Substitutions in a minibinder against a four-helix bundle copper-binding protein

The target was a four-helix bundle copper-binding protein from Chitinophagaceae, or possibly one domain of it.

Target sequence: MITVTSHQTQACFEAWINCENLLVNLAEVKNTFSRKFSKIIDECAMICMGTFHAIKSYSPNISNLALLCVGICEECAELCEEQEEERFRECARICRDCSQKISELAYSSNS

Starting binder sequence: MKKSLGPYSLEYVQAIFKASEERYERKLEEVKGKDPALYEILKAFHEEYREGYAFALELLREEQ

The predicted pose of the binder on its target:
């Protein structure tokens, strides 16, 4: 079994805070972003913090949360990459990095 | 190689969290009258979210 490392908790935290920062900035910039886009960023922030806590608490749900987190981070990254602005592209890189680093938790079977 | 949570100040992280809490509370109120089962799920997840935040604060304090 692969032990949880600080790299995985760091990646979840980075993704969380960057998604939350985008949401704050979206409220300040009156853009025509789709409701779907803002919902995905919000979901990404939530699942990243949930996965962060699951890793810290050695939750039996780590694998399931990590699997969901991978999928949501990848979808968030795809939508962010469609934007020309650098802050969204940076968020996309952070989300893909998070997905990569936690994927082994997603696929480490509990049974 | 062990990495820290990054160069984030406690004040910045707390401000981000405060904004997140306000948004989440509005989301809970929006759902409360429409979908009681979803409301309970989101409320329970919000408690997990707050515990994650408390852990992150602990790590940031240790990095100072």
């Amino acid at each position: 079994m692969i032990t949880v490392t600080s790299h995985q908790t760091q990646a979840c935290f980075e993704a969380w805070i960057n998604c939350e920062n985008l949401l704050v900035n979206l409220a300040e910039v009156k853009n025509t972003f789709s409701r779907k886009f803002s919902k995905i960023i919000d979901e990404c922030a939530m699942i990243c913090m949930g996965t962060f806590h699951a890793i810290k608490s050695y939750s039996p749900n780590i694998s399931n949360l990590a699997l969901l987190c991978v999928g949501i981070c990848e979808e968030c990254a795809e939508l962010c990459e469609e934007q020309e602005e650098e802050r969204f592209r940076e968020c996309a890189r952070i989300c893909r990095d998070c997905s990569q680093k936690i994927s082994e938790l997603a696929y480490s079977s509990n049974s | 190689m062990k990495k820290s949570l990054g160069p984030y100040s406690l004040e910045y992280v707390q401000a981000i969290f405060k904004a997140s809490e306000e948004r989440y509370e509005r989301k809970l109120e929006e759902v409360k009258g429409k979908d009681p089962a979803l409301y309970e799920i989101l409320k329970a997840f919000h408690e997990e979210y707050r515990e994650g935040y408390a852990f992150a604060l602990e790590l940031l304090r240790e990095e100072q």

All structures and all gains or losses in binding were computational predictions, and none was checked by experiment.

1. The first mutant of the binder carried S20V+A56M. In the starting design, S20 on helix 1 hydrogen-bonded to target E20, and A56 on helix 2 lay against target F13 and F52. The result was a predicted loss. The complex could not be modelled reliably, so removal of the hydroxyl and crowding by methionine both remained possible causes.

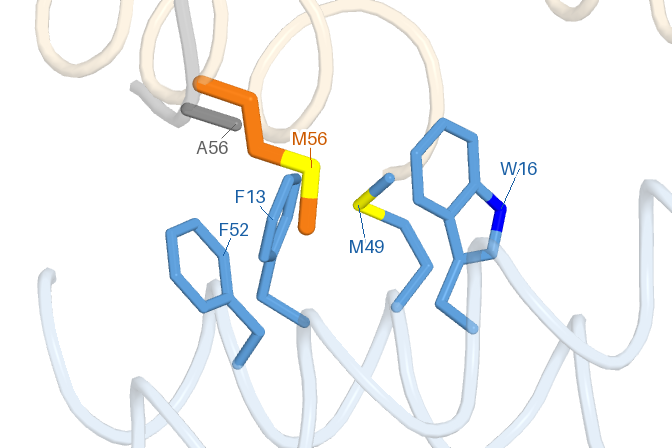
Binder A56M with target F13, W16, M49 and F52, with the old side chain in gray, the new one in orange and target residues in blue. The close-ups each come from a single predicted structure, whose polar contacts are dashed; a bond that most other predictions lack is treated as absent in the text.

2. L5I+R23Y changed a loop leucine that touched target F13 and a helix 1 arginine that contacted target L23 and formed salt bridges with target E20 and D42. A large loss was predicted, and no dependable binding mode emerged. Tyrosine could not supply a positive charge to those acids, although the altered leucine may also have mattered.

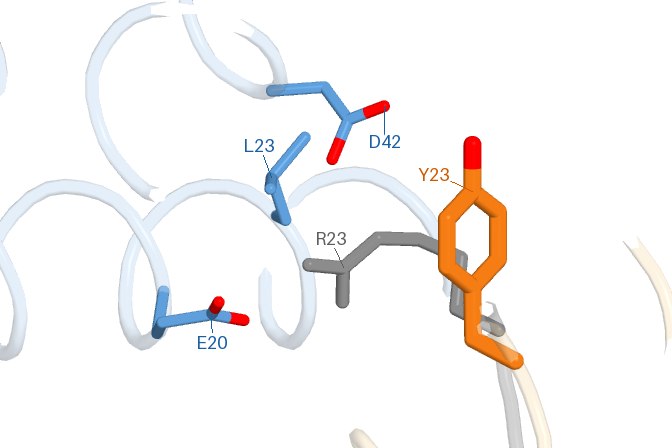
Binder R23Y with target E20, L23 and D42, the mutant superimposed on the earlier design's pose.

3. V13I+F45I replaced binder V13, which touched target F13 and W16 from helix 1, and F45, which touched target M46 from helix 2. This mutant gave a predicted loss. I13 kept only target W16, I45 still met target M46, and binder E48 reached target G50. Poorer hydrophobic fit at either site could have been responsible.

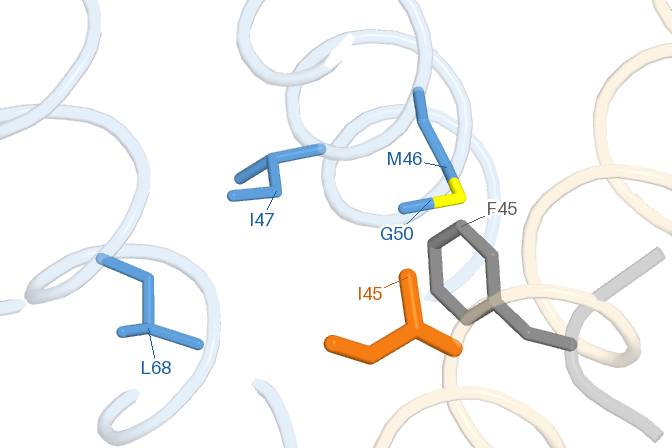
Binder F45I with target M46, I47, G50 and L68.

4. In helix 1, Y24M+K27S altered a tyrosine resting on target M46 and a lysine paired with target D42. The pair produced a predicted loss. Neither new residue held a consistent contact, suggesting a cost from the missing packing, the missing salt bridge or both.

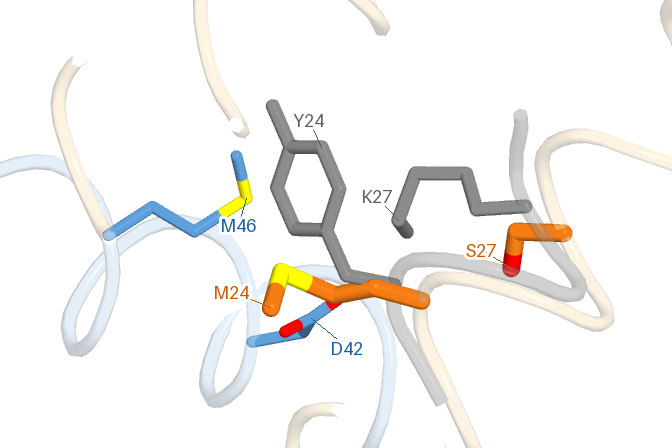
Binder Y24M+K27S with target D42 and M46.

5. F45V changed only the binder phenylalanine lying against target M46. A loss was predicted. Valine made no lasting contact with the target, probably because its short, β-branched side chain reached the methionine poorly.

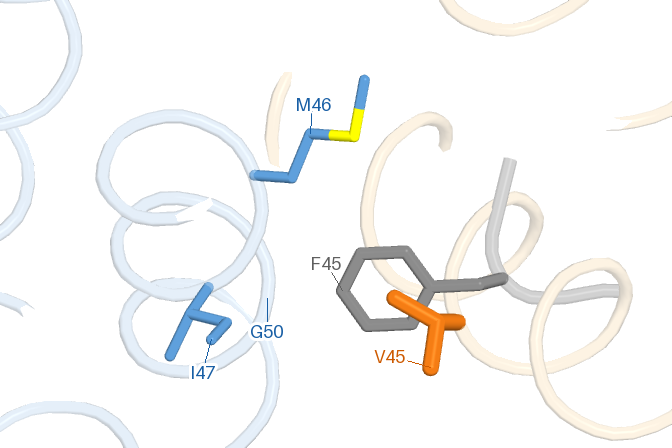
Binder F45V with target M46, I47 and G50.

6. Y49A truncated a helix 2 tyrosine that hydrogen-bonded to target W16 and E20 and nestled against target W16, M46 and M49. It led to a predicted loss. Alanine retained only target M49. New contacts from binder F17, R23 and F45 to target W16, D42 and I47, respectively, apparently did not compensate in this background.

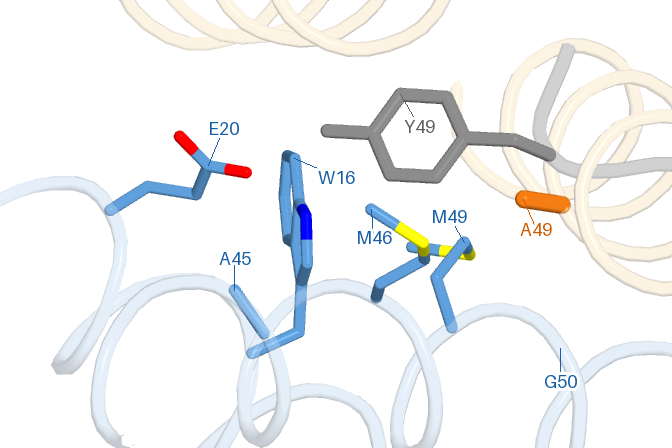
Binder Y49A with target W16, E20, A45, M46, M49 and G50.

7. Y8V replaced the loop tyrosine that covered target F13, E14 and I17 and hydrogen-bonded to that glutamate. The predicted loss was large. The binder could not be placed with confidence, but valine plausibly lacked both the surface and the hydroxyl suited to this patch.

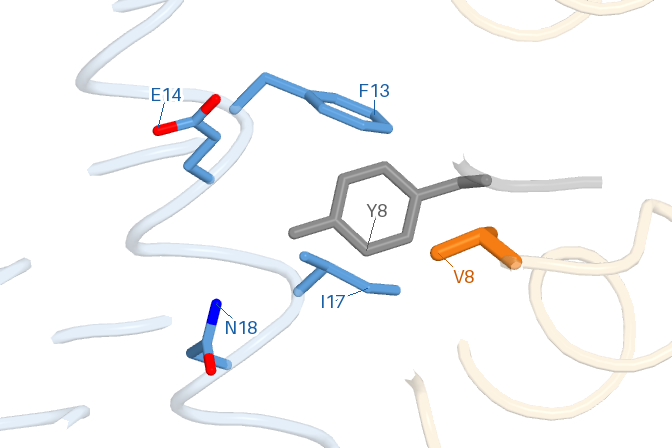
Binder Y8V with target F13, E14, I17 and N18.

8. Y8I put a somewhat larger aliphatic residue in place of the same tyrosine over target F13, E14 and I17. The outcome was a predicted loss, again with an uncertain pose. Hydrophobicity alone seemed insufficient at this position, and the starting sequence remained the best design so far.

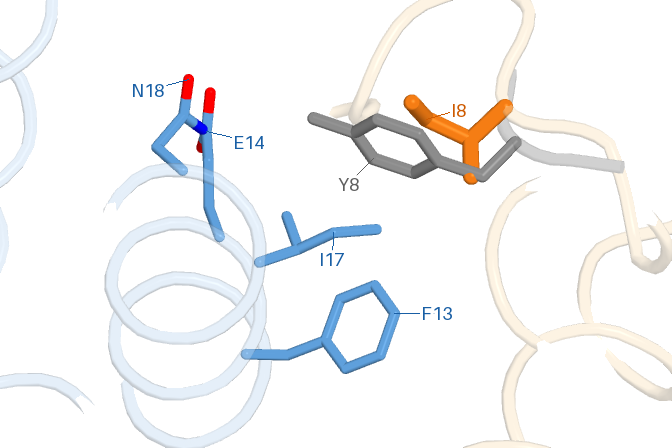
Binder Y8I with target F13, E14, I17 and N18.

9. G52V added a side chain to helix 2 where glycine had only grazed target M49, F52 and H53. A gain was predicted, and this mutant became the best design so far. V52 settled against target W16, M49 and H53, while binder L5 reached target F52 and binder F17 met target W16 and I17. Filling a hydrophobic gap probably outweighed the links that lapsed, from binder Y8, Y12 and R23 to target I17, N21 and E20, respectively.

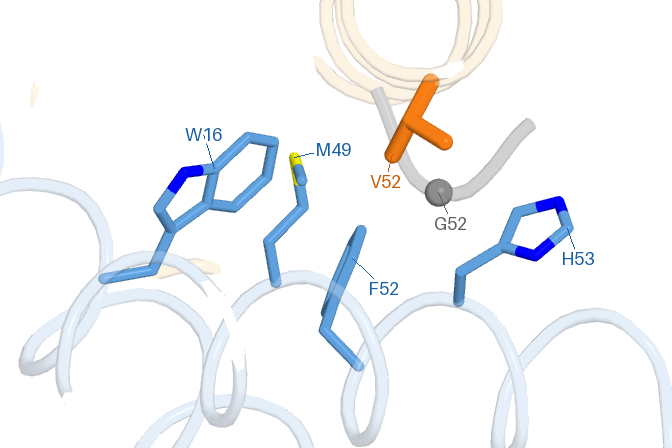
Binder G52V with target W16, M49, F52 and H53.

10. On the G52V background, S4T+L59I changed a loop serine that skimmed target S6 and Q10 and a helix 2 leucine lying on target F52 and K56. Predicted binding was essentially unchanged. T4 only brushed target S6, T9, Q10 and K56, and I59 kept target K56 alone. Binder A56 picked up target F52, perhaps in compensation, while binder Y53 lost a hydrogen bond to target E20. Neither substitution was retained.

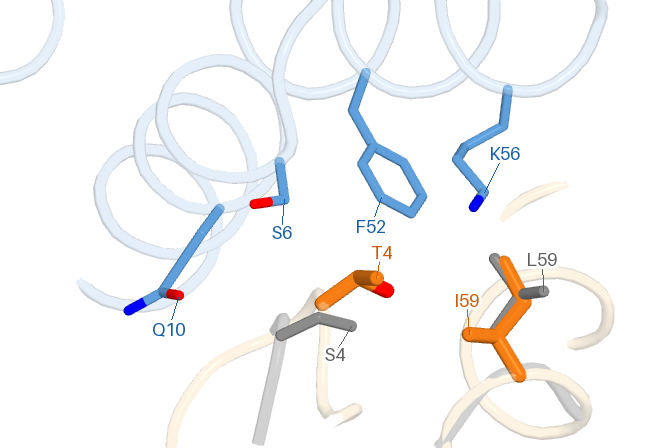
Binder S4T+L59I with target S6, Q10, F52 and K56.

11. V31A+A54E altered one residue in each binder helix, neither in regular contact with the target. A predicted loss followed. Both sites stayed out of the interface, but packing by binder F45, Y49 and Y53 shifted around target W16, M46 and M49, and Y53 lost its hydrogen bond to target E20. The contacts offered no clear explanation, though an indirect effect through the binder's fold was possible.

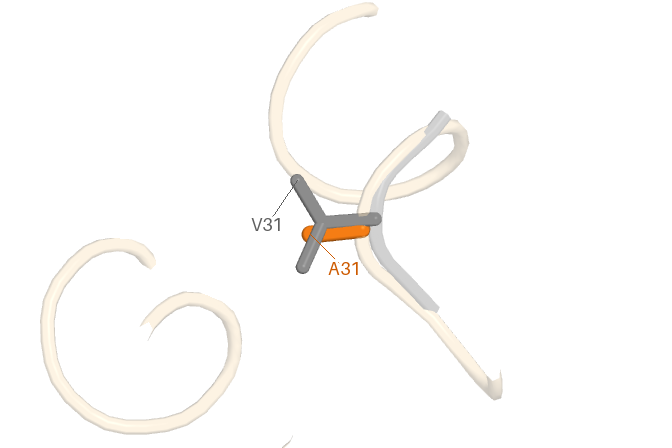
Binder V31A, with the old binder superimposed on the new pose and no target residue near enough to draw.

12. E48Y+Y49A changed adjacent helix 2 residues. In the best design so far, E48 had no stable target partner, and Y49 touched target M46 and M49. The mutant showed a predicted gain, and both substitutions were carried forward. Y48 lay against target M49 and H53 and hydrogen-bonded to the histidine, while A49 kept target M49. Binder F45 gained target M46 and M49, and binder Y53 lost target E20 and M49. Y49A had been unfavorable alone, so the new tyrosine may have compensated, or Y49 may have mattered less once V52 was present.

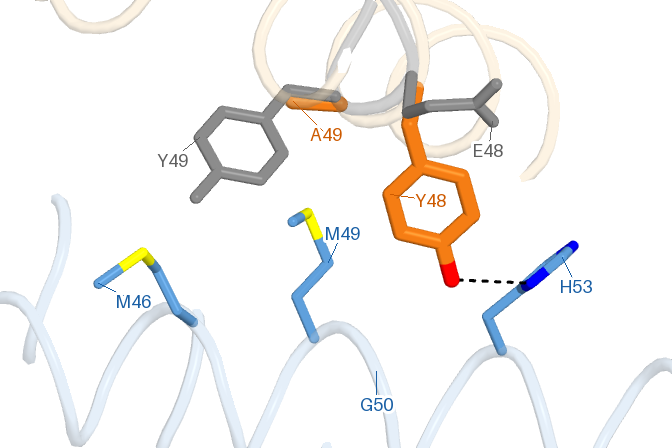
Binder E48Y+Y49A with target M46, M49, G50 and H53.

13. Y8W+R23M enlarged the loop aromatic over target F13, E14 and I17 and removed the arginine that touched target L23 and paired with target E20 and D42. This brought a large predicted loss, with no trustworthy model of the complex. An ill-fitting indole, the missing charge or both could have accounted for it.

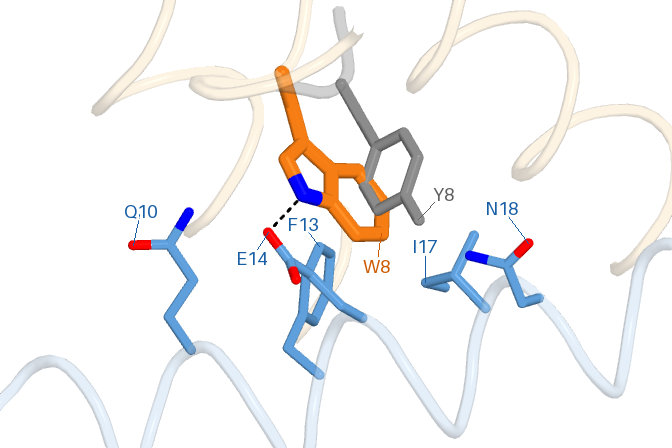
Binder Y8W with target Q10, F13, E14, I17 and N18.

14. S4D+F45Q replaced the loop serine in marginal contact with target S6 and Q10 and the phenylalanine on target M46 and M49. A predicted gain made this the best design so far. D4 formed a salt bridge with target K56, a hydrogen bond to target S6 and a backbone-to-backbone hydrogen bond with target Q10, and it touched target T9. Q45 still reached target M46, and binder L59 gained target F52. Anchoring of the loop was a plausible reason, although neither substitution was tested alone.

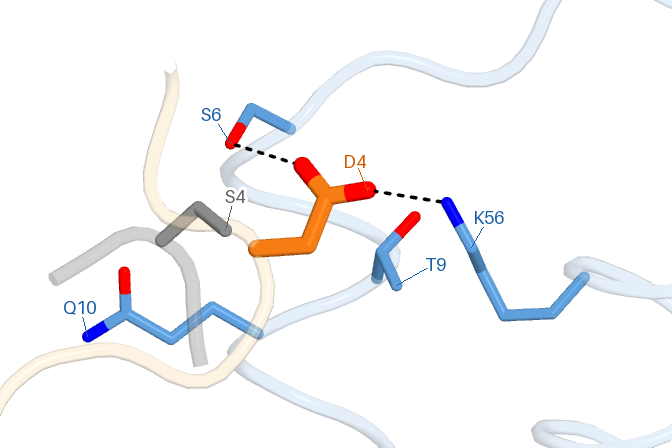
Binder S4D with target S6, T9, Q10 and K56.

15. S20V+L59I changed the serine hydrogen-bonded to target E20 and the leucine against target F52 and K56. The prediction was a loss. V20 touched target E20 without a hydrogen bond, and I59 kept only target K56. Target F52 gained binder A56 but lost binder F55, and binder Y48 no longer packed against target H53. Since L59I had been tolerated alongside S4T, a nonpolar valine beside the carboxylate was the likelier cause.

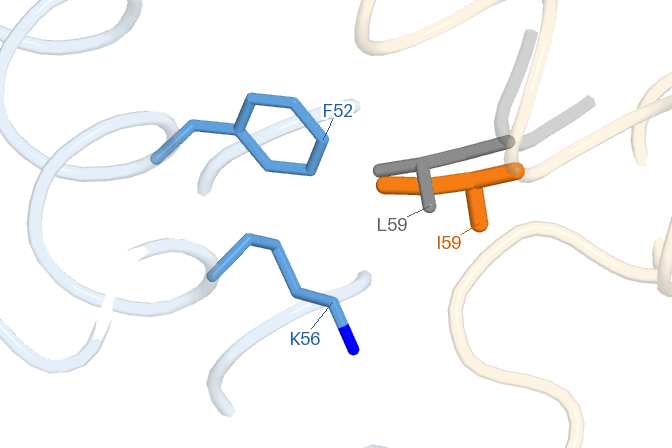
Binder L59I with target F52 and K56.

16. K2E reversed the charge of a binder loop residue that had no persistent target contact. Neither a gain nor a loss was predicted, and the substitution was not kept. E2 touched target S6, a peripheral contact that apparently added little.

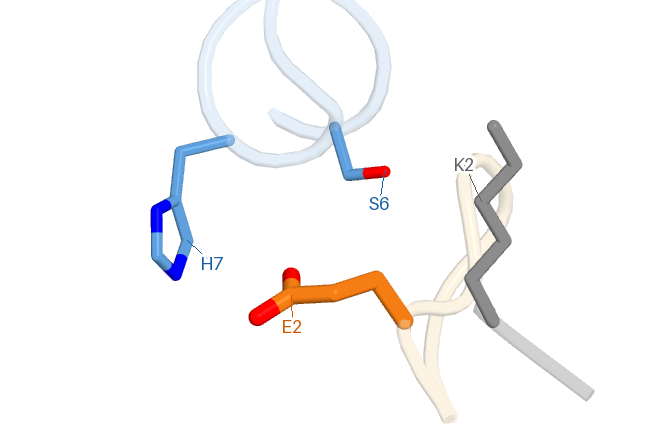
Binder K2E with target S6 and H7.

17. F55L shrank a helix 2 residue that lay against target F52, H53 and K56. Predicted binding stayed about level, and F55 was retained. L55 only grazed target H53 and K56, binder L59 lost target F52, and binder D4 added packing against target K56. The ring's contacts therefore seemed dispensable or readily offset.

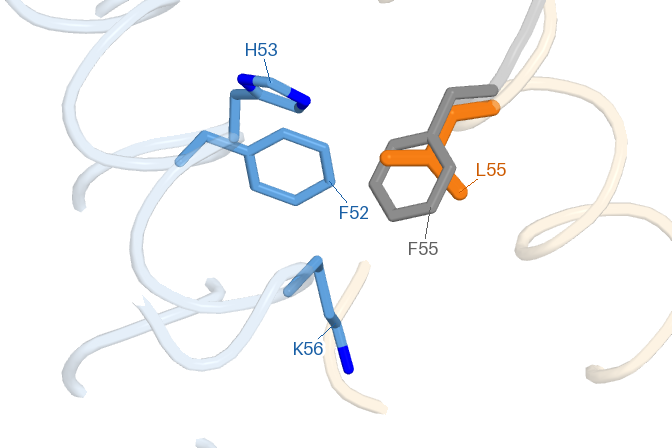
Binder F55L with target F52, H53 and K56.

18. I16V+S20V altered successive turns of helix 1, where I16 touched target E20 and N21 and S20 hydrogen-bonded to target E20. A large predicted loss resulted. V16 met target I17 instead, V20 merely rested against target E20, and binder L59 lost target F52. Disturbing two partners of the same glutamate may explain the size of the effect.

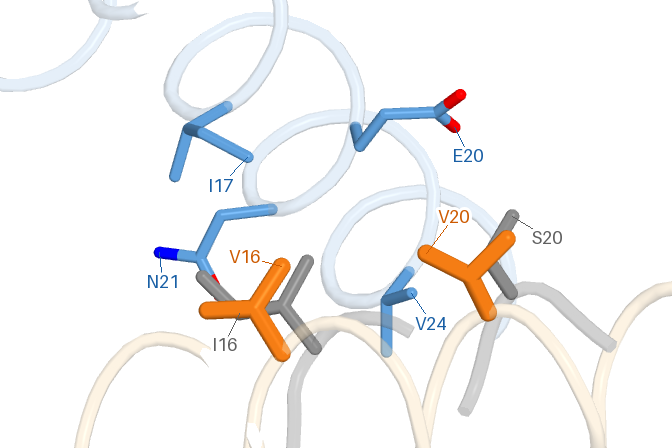
Binder I16V+S20V with target I17, E20, N21 and V24.

19. S20V+K27L put hydrophobic residues in place of the serine bonded to target E20 and the lysine paired with target D42. The mutant registered a predicted loss. V20 touched target E20 and V24, but L27 found no steady partner. Binder I16 and L59 also lost target E20 and F52, respectively. The added packing probably could not replace the polar interactions with the two acids.

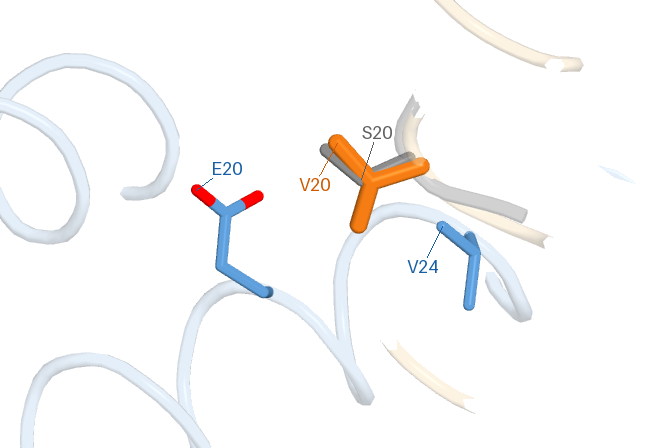
Binder S20V with target E20 and V24.

The best design overall was mutant 14, carrying S4D+F45Q+E48Y+Y49A+G52V. It showed a large predicted gain over the starting design, and its interface was modelled with confidence.

Final binder sequence: MKKDLGPYSLEYVQAIFKASEERYERKLEEVKGKDPALYEILKAQHEYAREVYAFALELLREEQ

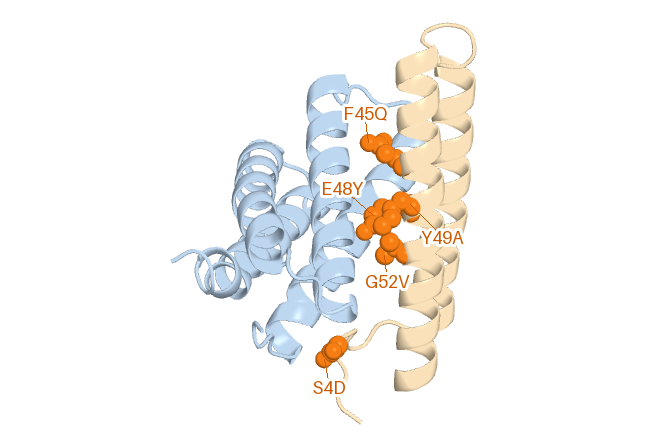
The whole final complex, with the target in pale blue, the binder in pale orange and the side chains that differ from the start as orange spheres.

The predictions favored a binder whose helix 2 filled the surface around target W16, M49 and H53. Valine in place of glycine at binder position 52 was the only gain traced to a single substitution. Tyrosine at 48, which both packed and hydrogen-bonded, was favored together with alanine at 49. Binder position 45, facing target M46, accommodated phenylalanine or glutamine, whereas β-branched valine and isoleucine appeared only in predicted losses. Binder positions 55 and 59, near target F52 and K56, tolerated the aliphatic replacements tried.

In the binder's loop, the predictions favored tyrosine at 8 over target F13 and E14, and aspartate at 4 near target S6 and K56, the latter introduced with F45Q. Binder L5 and V13 completed the hydrophobic cover of target F13. Along helix 1, the favored design kept isoleucine at 16, a small hydrogen-bonding serine at 20 for target E20, and positive charges at 23 and 27 for target D42. Every mutant that replaced one of these four residues gave a predicted loss, although each carried two substitutions. Overall, the predictions argued against aliphatic replacements for binder Y8, against removing binder Y49 without added packing nearby, and against depriving the target's acids of their polar and charged partners.